The starting design is an antibody Fv that sits against a bacterial DUF2132 domain-containing protein, using loops from both VH and VL. Every structure and every effect on binding described here is computed, not measured.

Target sequence: MPGEQPNNPLHGVTLKAMLTELVERRGWEQLASRIDIRCFRIDPSISSALKFLRRTDWARVKLERLYLADLRRRRRRDEGGSSGASSDARPLSP

Starting design: VH: QITLKESGPTLVKPTQTLTLTCTFSGFSLSTSDVGISWIRQPPGKALEWLALIFDNGGSANNPSLKSRLTVTKDTSKNQVVLTMTNMDPVDTATYYCARAENNQGLDYWGQGTLVTVSS VL: DIQMTQSPSSLSTSVGDRVTITCRASQGIDIMLAWYQQKPGKAPKLLIYEASNLQSGVASRFSGSGSGTDFTFTISSLQPEDVATYFCQQGVTSYFTFGQGTKLEIK

In silico complex, binder last:
Amino acid sequence: MPGEQPNNPLHGVTLKAMLTELVERRGWEQLASRIDIRCFRIDPSISSALKFLRRTDWARVKLERLYLADLRRRRRRDEGGSSGASSDARPLSP
Amino acid sequence: QITLKESGPTLVKPTQTLTLTCTFSGFSLSTSDVGISWIRQPPGKALEWLALIFDNGGSANNPSLKSRLTVTKDTSKNQVVLTMTNMDPVDTATYYCARAENNQGLDYWGQGTLVTVSS
Amino acid sequence: DIQMTQSPSSLSTSVGDRVTITCRASQGIDIMLAWYQQKPGKAPKLLIYEASNLQSGVASRFSGSGSGTDFTFTISSLQPEDVATYFCQQGVTSYFTFGQGTKLEIK
């Protein structure tokens, strides 16, 4: 994230945590529609998907980008839903 | 013991819809790690994947042909049906169905059926 | 979209020779690669899955290796019955992609 902040927005977030959250919010079917990987469609599990993602750089990058995009959308909704009470709710930049 | 067989018309006119049935035996689609794939091969050319379907509802179509393809299943009859609309002479090919095992490729194939698209 | 490129497109060699065919993926596919043999008028036959695993009933002279983007298929000692076209195929995405094939002939 060049120019936005000194820290990596994924600092302290494990690949397992990202995948788990994406699966909980989207389900495997939606996740597979965004990232076309066979292990997300066929007998998917956290453990099998992690095994693939750890060894496959482009797939891991796609997952990270999706996770960050979802985080940005949540922060925009939270700011847009504020009635002016919160002055510190600021979205993460893409 | 595991067999697959393609059936359907061998001659189709341009613009018509092709319907092919894959009938298989020796296994069931009731498991989530087994599916049926459709593949075609124009004479003398490379294999081209068309579609994939699993019993759990997972399916995919070749994106270059997506609007033309429908794949459906009848698990009780051990059948999978491919429908391909708006046929053209360039679609002339041998059409295969094959069993897709998760992460193991296409381990059993039907004998194939040649479909000729011609006026 | 993951493209598979085979090399060479054709090969002519002698019985007993070592044959090597390569397959390159446009993106990393880990070990999710299969090799098929196809004789004229016949359906393809799976030889190798997950890059290096020999399918049951396949002769031990066939082998595969590689991971990521670069893969190799080898016949250690060519036999007359090995005359065929060989294809690689990626199994990472829901839509499989095949290489264009390598036609193997005997001199």

Numbering is sequential along each chain. Binder residues carry a VH or VL prefix, and all others belong to the target.

In CDR-L3, VL Val92 forms a backbone-to-backbone hydrogen bond with Arg38 and rests against Phe52 and Trp58. VL Thr93, VL Ser94 and VL Tyr95 gather around Asp36, and VL Phe96 lies against Arg38. CDR-L1 meets Phe52, Arg55 and Trp58, while VH Phe54 and VH Asn102 both contact Ile42 in a target loop. This design is the first reference, the running best against which a trial is compared.

Trial 1. There is reason to expect that VH N102K makes binding to the target stronger. In CDR-H3, the asparagine hydrogen-bonds to the backbone of Ile42. Lysine gives up that bond but stays against Ile42 and reaches Asp43 to form a salt bridge. Its length and positive charge probably suit this pairing of a hydrophobic residue with an acidic neighbour. The variant becomes the reference.

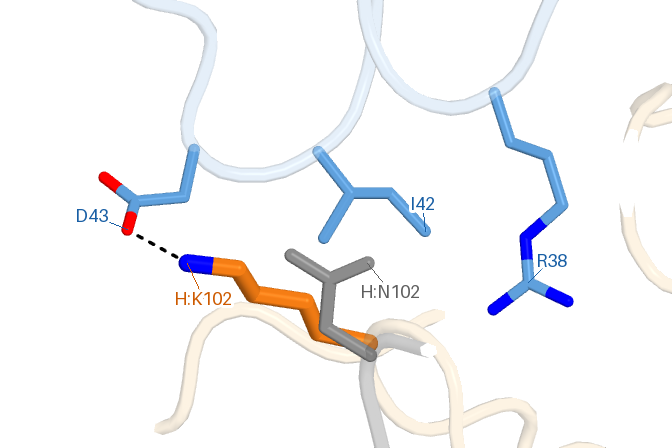
VH N102K beside Arg38, Ile42 and Asp43, with the old side chain in gray, the new one in orange and target residues in blue. These views use one predicted model apiece and draw its polar contacts as dashes; the description keeps to bonds found in a majority of the models.

Trial 2. Should VH E101D and VL G28Y be adopted, the target is predicted to be held more weakly. Both positions keep their backbone hydrogen bonds, to Arg38 and Trp58 respectively. The tyrosine adds contact with Arg55 and Thr56, and VL Ser94 gains a hydrogen bond to Arg41, but VL Asp30 loses its packing against Phe52. The ring may unsettle CDR-L1, though either mutation could be responsible. Neither is kept.

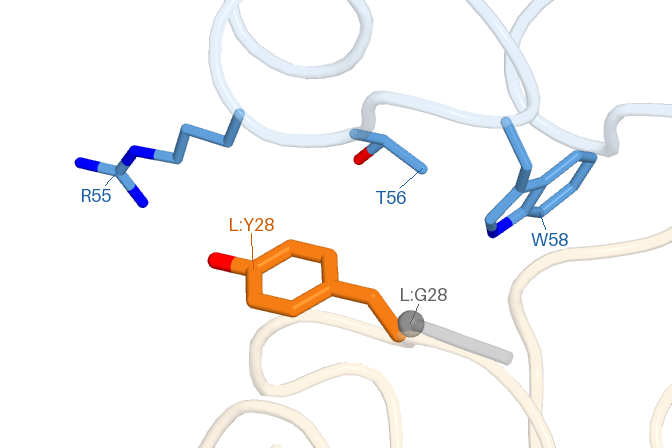
VL G28Y with target Arg55, Thr56 and Trp58.

Trial 3. With VH G105W and VL T93Q, the design is predicted to underperform the reference. Beforehand, VH Gly105 grazes Arg38 and VL Thr93 sits against Asp36. The variant cannot be placed reliably on the target, so its contacts are unknown. Both side chains grow, making crowding plausible, and the reference stands.

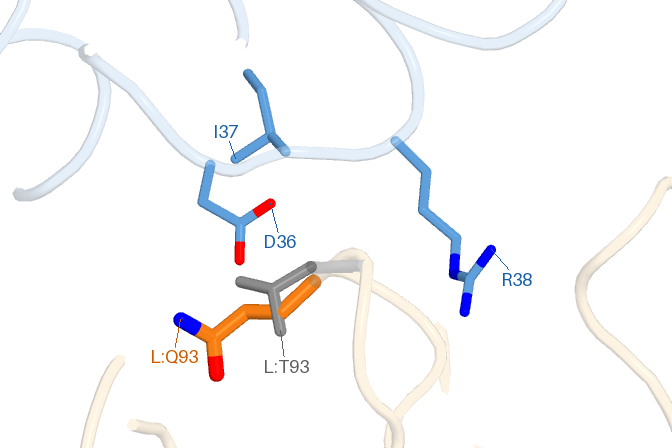
VL T93Q with target Asp36, Ile37 and Arg38.

Trial 4. Note on VH E101M and VL Y95M: predicted binding stays about where it is. VH Met101 loses the backbone hydrogen bond to Arg38 and only brushes Arg38 and Ile42. VL Met95, like the tyrosine in the reference, has marginal contact with Asp36. Neither original side chain seems essential, unless the two effects cancel. The pair is not carried forward.

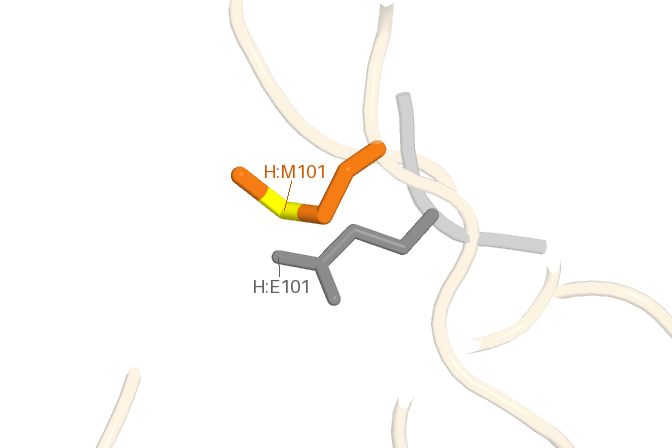
VH E101M, with no target residue near enough to draw.

Trial 5. Think of VH F54W as a roughly neutral mutation for modelled binding. This CDR-H2 phenylalanine lies against Arg41 and Ile42, whereas tryptophan lies against Arg38 and Ile42. Trading one arginine contact for another appears to be an even exchange, and phenylalanine stays.

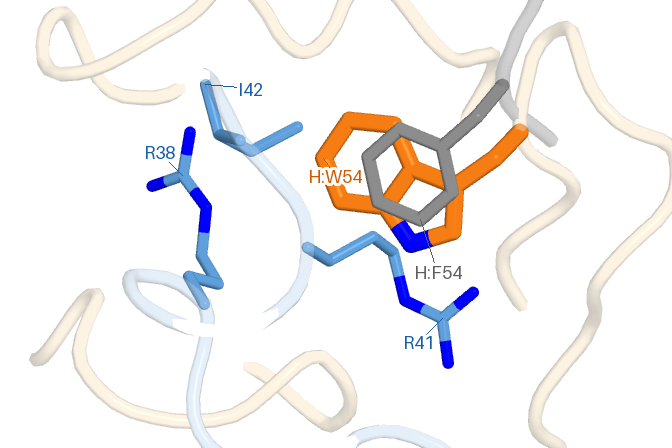
VH F54W with target Arg38, Arg41 and Ile42.

Trial 6. What happens to predicted binding with VH E101W and VL V92E is that it falls sharply. No dependable bound arrangement emerges. In the reference, both positions bond to Arg38 through their backbones, and the valine also nestles against Phe52 and Trp58. A carboxylate is costly to strip of water beside such aromatic rings, so VL V92E is a reasonable suspect, although the bulky tryptophan may contribute. Both are dropped.

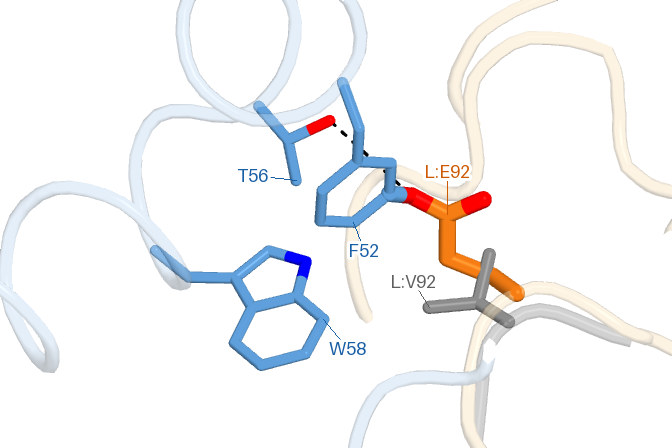
VL V92E with target Phe52, Thr56 and Trp58.

Trial 7. There is reason to expect that VL T93I weakens binding. Threonine fits against Asp36, while isoleucine makes only glancing contacts with Asp36, Ile37, Arg38 and Trp58. A new contact between VL Ser94 and Arg41 does not make up the difference. A small polar side chain seems better suited to this acidic spot, and threonine is retained.

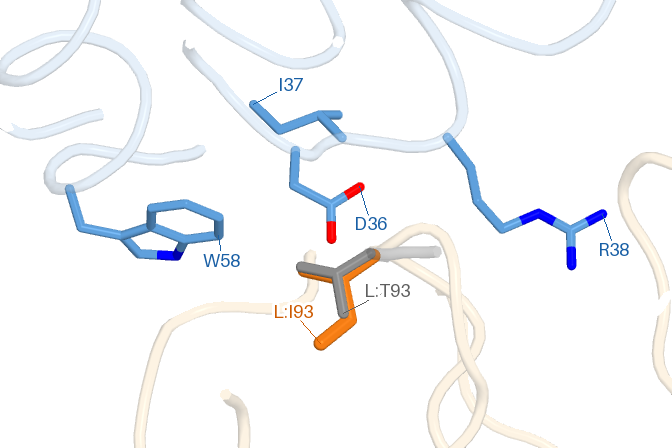
VL T93I with target Asp36, Ile37, Arg38 and Trp58.

Trial 8. Should VL G28L be adopted, the expected hold on the target is weaker. The backbone hydrogen bond to Trp58 survives, and VH Asp33 gains one to the backbone of Asp43, so the contacts do not explain the decline. Since the variant with tyrosine here also fares worse, CDR-L1 may depend on glycine's small size or backbone freedom. Glycine stays.

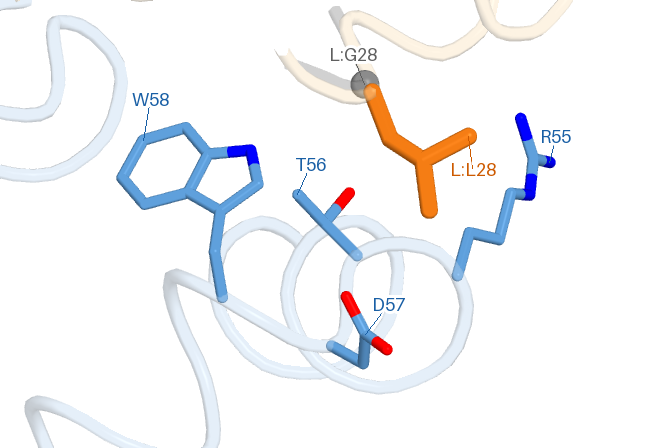
VL G28L with target Arg55, Thr56, Asp57 and Trp58.

Trial 9. With VH D33G and VH N103F, the design is predicted to outperform the reference by a wide margin. VH Asn103 hardly reaches Arg38, but phenylalanine settles against Arg38, Cys39 and Ile42. In CDR-H1, VH position 33 only skims Ile42 before and after. VH Lys102 gains a backbone hydrogen bond to Arg38 and loses its packing against Asp43, though the salt bridge remains, and VH Phe54 leaves Ile42.

Burial of the new ring is the likeliest source of the gain, but its effect cannot be separated from removal of the aspartate. Both mutations enter the reference.

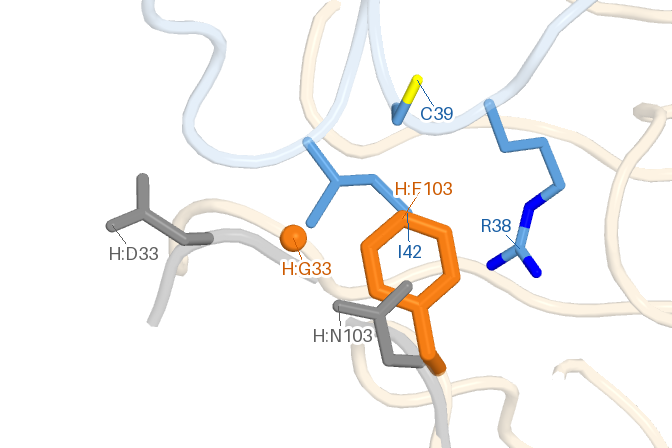
VH N103F and VH D33G with target Arg38, Cys39 and Ile42.

Trial 10. Note on VL D30Q and VL S94Q: computed binding drops steeply. In the reference, VL Asp30 touches Phe52 and forms a salt bridge with Arg55, while VL Ser94 hydrogen-bonds to Asp36 through both backbone and side chain. The variant's placement is too uncertain to read. Glutamine lacks the aspartate's charge and is much longer than serine, so either site could be disrupted. The reference is unchanged.

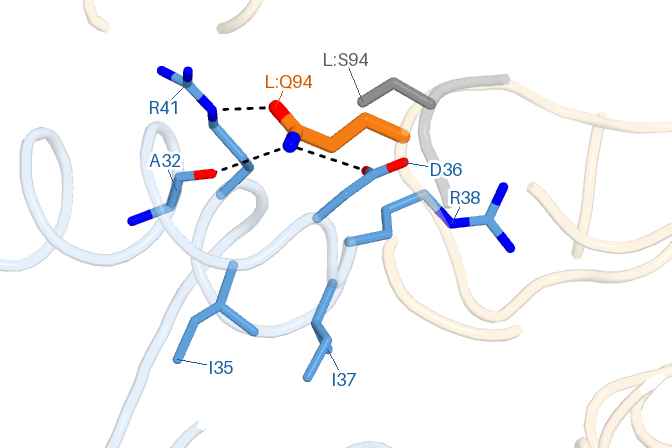
VL S94Q with nearby target residues, including Asp36, Arg38 and Arg41.

Trial 11. Think of VL G91R with VL T93S as a large downgrade to predicted binding. VL Gly91 offers a backbone hydrogen bond to Arg38, and VL Thr93 leans on Asp36, but the variant gives no trustworthy geometry for comparison. Arginine may bring both bulk and repulsion close to Arg38, and serine lacks a methyl group that may help threonine fit. Neither is kept.

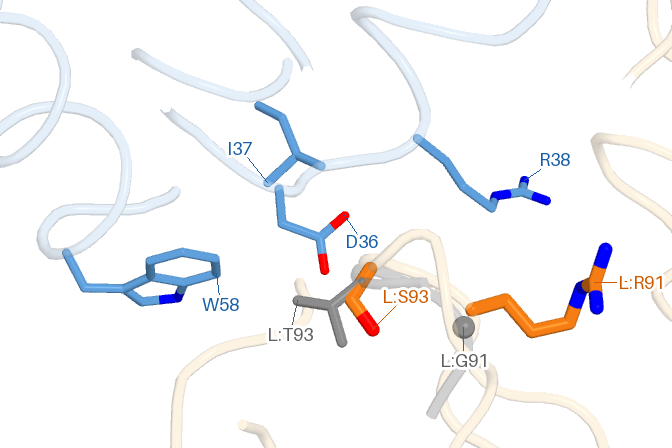
VL T93S and VL G91R with target Asp36, Ile37, Arg38 and Trp58.

Trial 12. What happens with VH F54W on the current reference is that predicted binding goes down. Phenylalanine now contacts only Arg41, while tryptophan spans Arg38, Arg41 and Ile42, so lost contact is not the explanation. The same mutation is about neutral in trial 5. One possibility is that the larger ring now competes with VH Phe103 for the surface of Arg38 and Ile42. VH Phe54 stays.

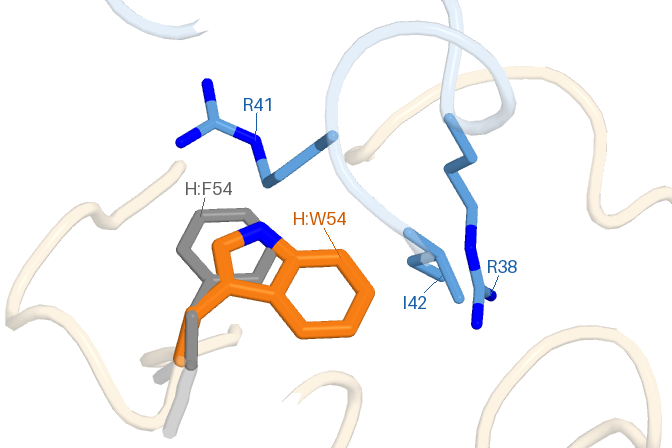
VH F54W beside target Arg38, Arg41 and Ile42.

Trial 13. There is reason to expect that VH E101Y and VL Y95R together strengthen binding. VH position 101 has no persistent target contact before or after, and VL position 95 remains at the fringe of Asp36. The one addition is VL Ser94 resting against Arg38, so direct contacts explain little. Longer-range attraction between VL Arg95 and Asp36, or altered loop support, might contribute. Both mutations join the reference, with neither credited alone.

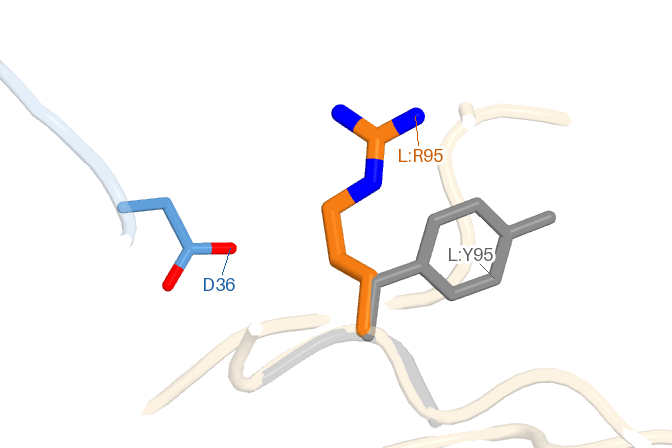
VL Y95R with target Asp36.

Trial 14. Should VH K102D and VL G91N be adopted, the target is predicted to be held less tightly. Both backbone hydrogen bonds to Arg38 persist, and VH Asp102 still touches Ile42, but the salt bridge to Asp43 disappears. That fits the value of lysine suggested by trial 1, although the asparagine may carry its own cost. The pair is set aside.

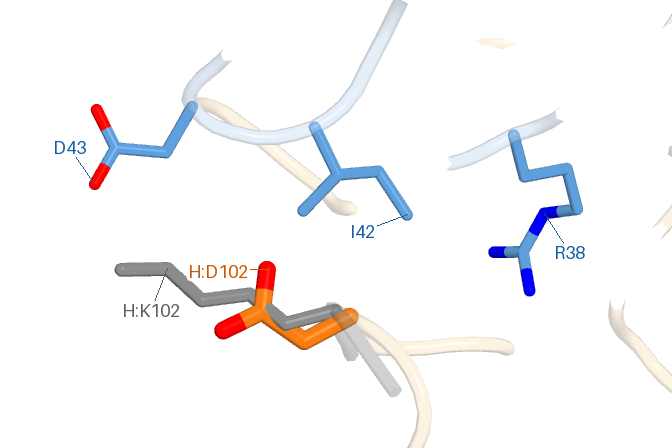
VH K102D with target Arg38, Ile42 and Asp43.

Trial 15. With VL S94D, predicted binding roughly matches the reference. Aspartate keeps the backbone bond to Asp36 and the contact with Arg38, and adds salt bridges to Arg38 and Arg41. VH Lys102 also regains its packing against Asp43. However, serine's side-chain hydrogen bond to Asp36 gives way to two negative charges close together, which plausibly offsets the gains. Serine stays.

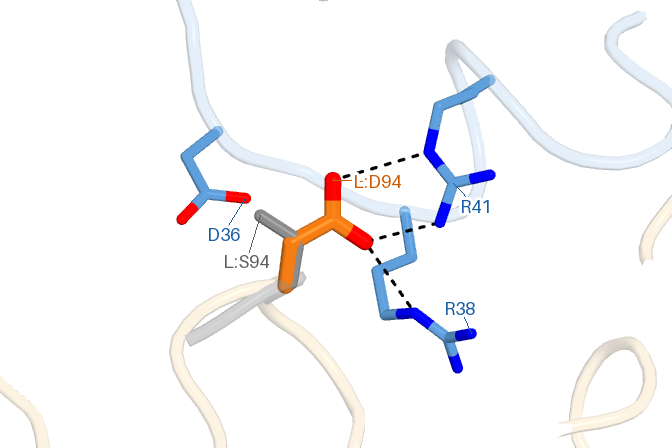
VL S94D with target Asp36, Arg38 and Arg41.

The best design overall comes from trial 13 and carries VH D33G, VH E101Y, VH N102K, VH N103F and VL Y95R. Its interface is modelled with confidence, and it is predicted to bind far better than the start.

Final design: VH: QITLKESGPTLVKPTQTLTLTCTFSGFSLSTSGVGISWIRQPPGKALEWLALIFDNGGSANNPSLKSRLTVTKDTSKNQVVLTMTNMDPVDTATYYCARAYKFQGLDYWGQGTLVTVSS VL: DIQMTQSPSSLSTSVGDRVTITCRASQGIDIMLAWYQQKPGKAPKLLIYEASNLQSGVASRFSGSGSGTDFTFTISSLQPEDVATYFCQQGVTSRFTFGQGTKLEIK

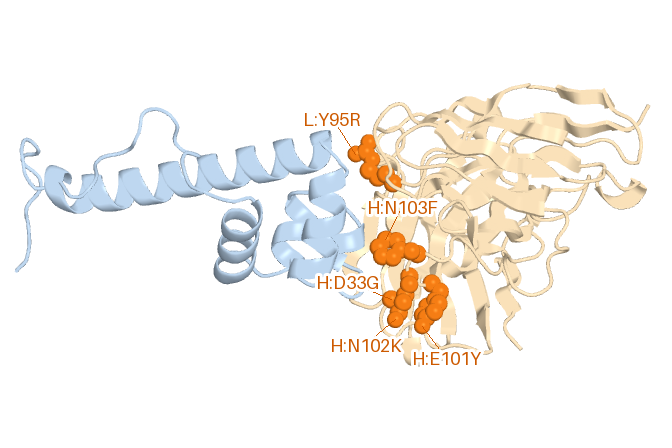
The whole final complex, with the target in pale blue, the binder in pale orange and side chains that differ from the start as orange spheres.

The predictions favor a binder that covers the target from Asp36 to Asp43, with backbone hydrogen bonds to Arg38 from VH Lys102, VL Gly91 and VL Val92. In CDR-H3, they favor a long, positive side chain at VH 102 for Asp43 and an aromatic ring at VH 103 for Arg38, Cys39 and Ile42, the latter tested only alongside VH Gly33. Phenylalanine suffices at VH 54, and VH Tyr101 with VL Arg95 helps as a pair for unclear reasons.

On VL, the favored pattern is small polar residues at 93 and 94 facing Asp36, a hydrophobic residue at 92 against Phe52, an acid at 30 for Arg55, and glycine at 28 and 91. The predictions argue against larger side chains at VL 28, VL 93 and, in the final setting, VH 54. On the weaker evidence of paired mutations, they also discourage charge at VL 91 or VL 92 and loss of the salt bridges to Asp43 or Arg55.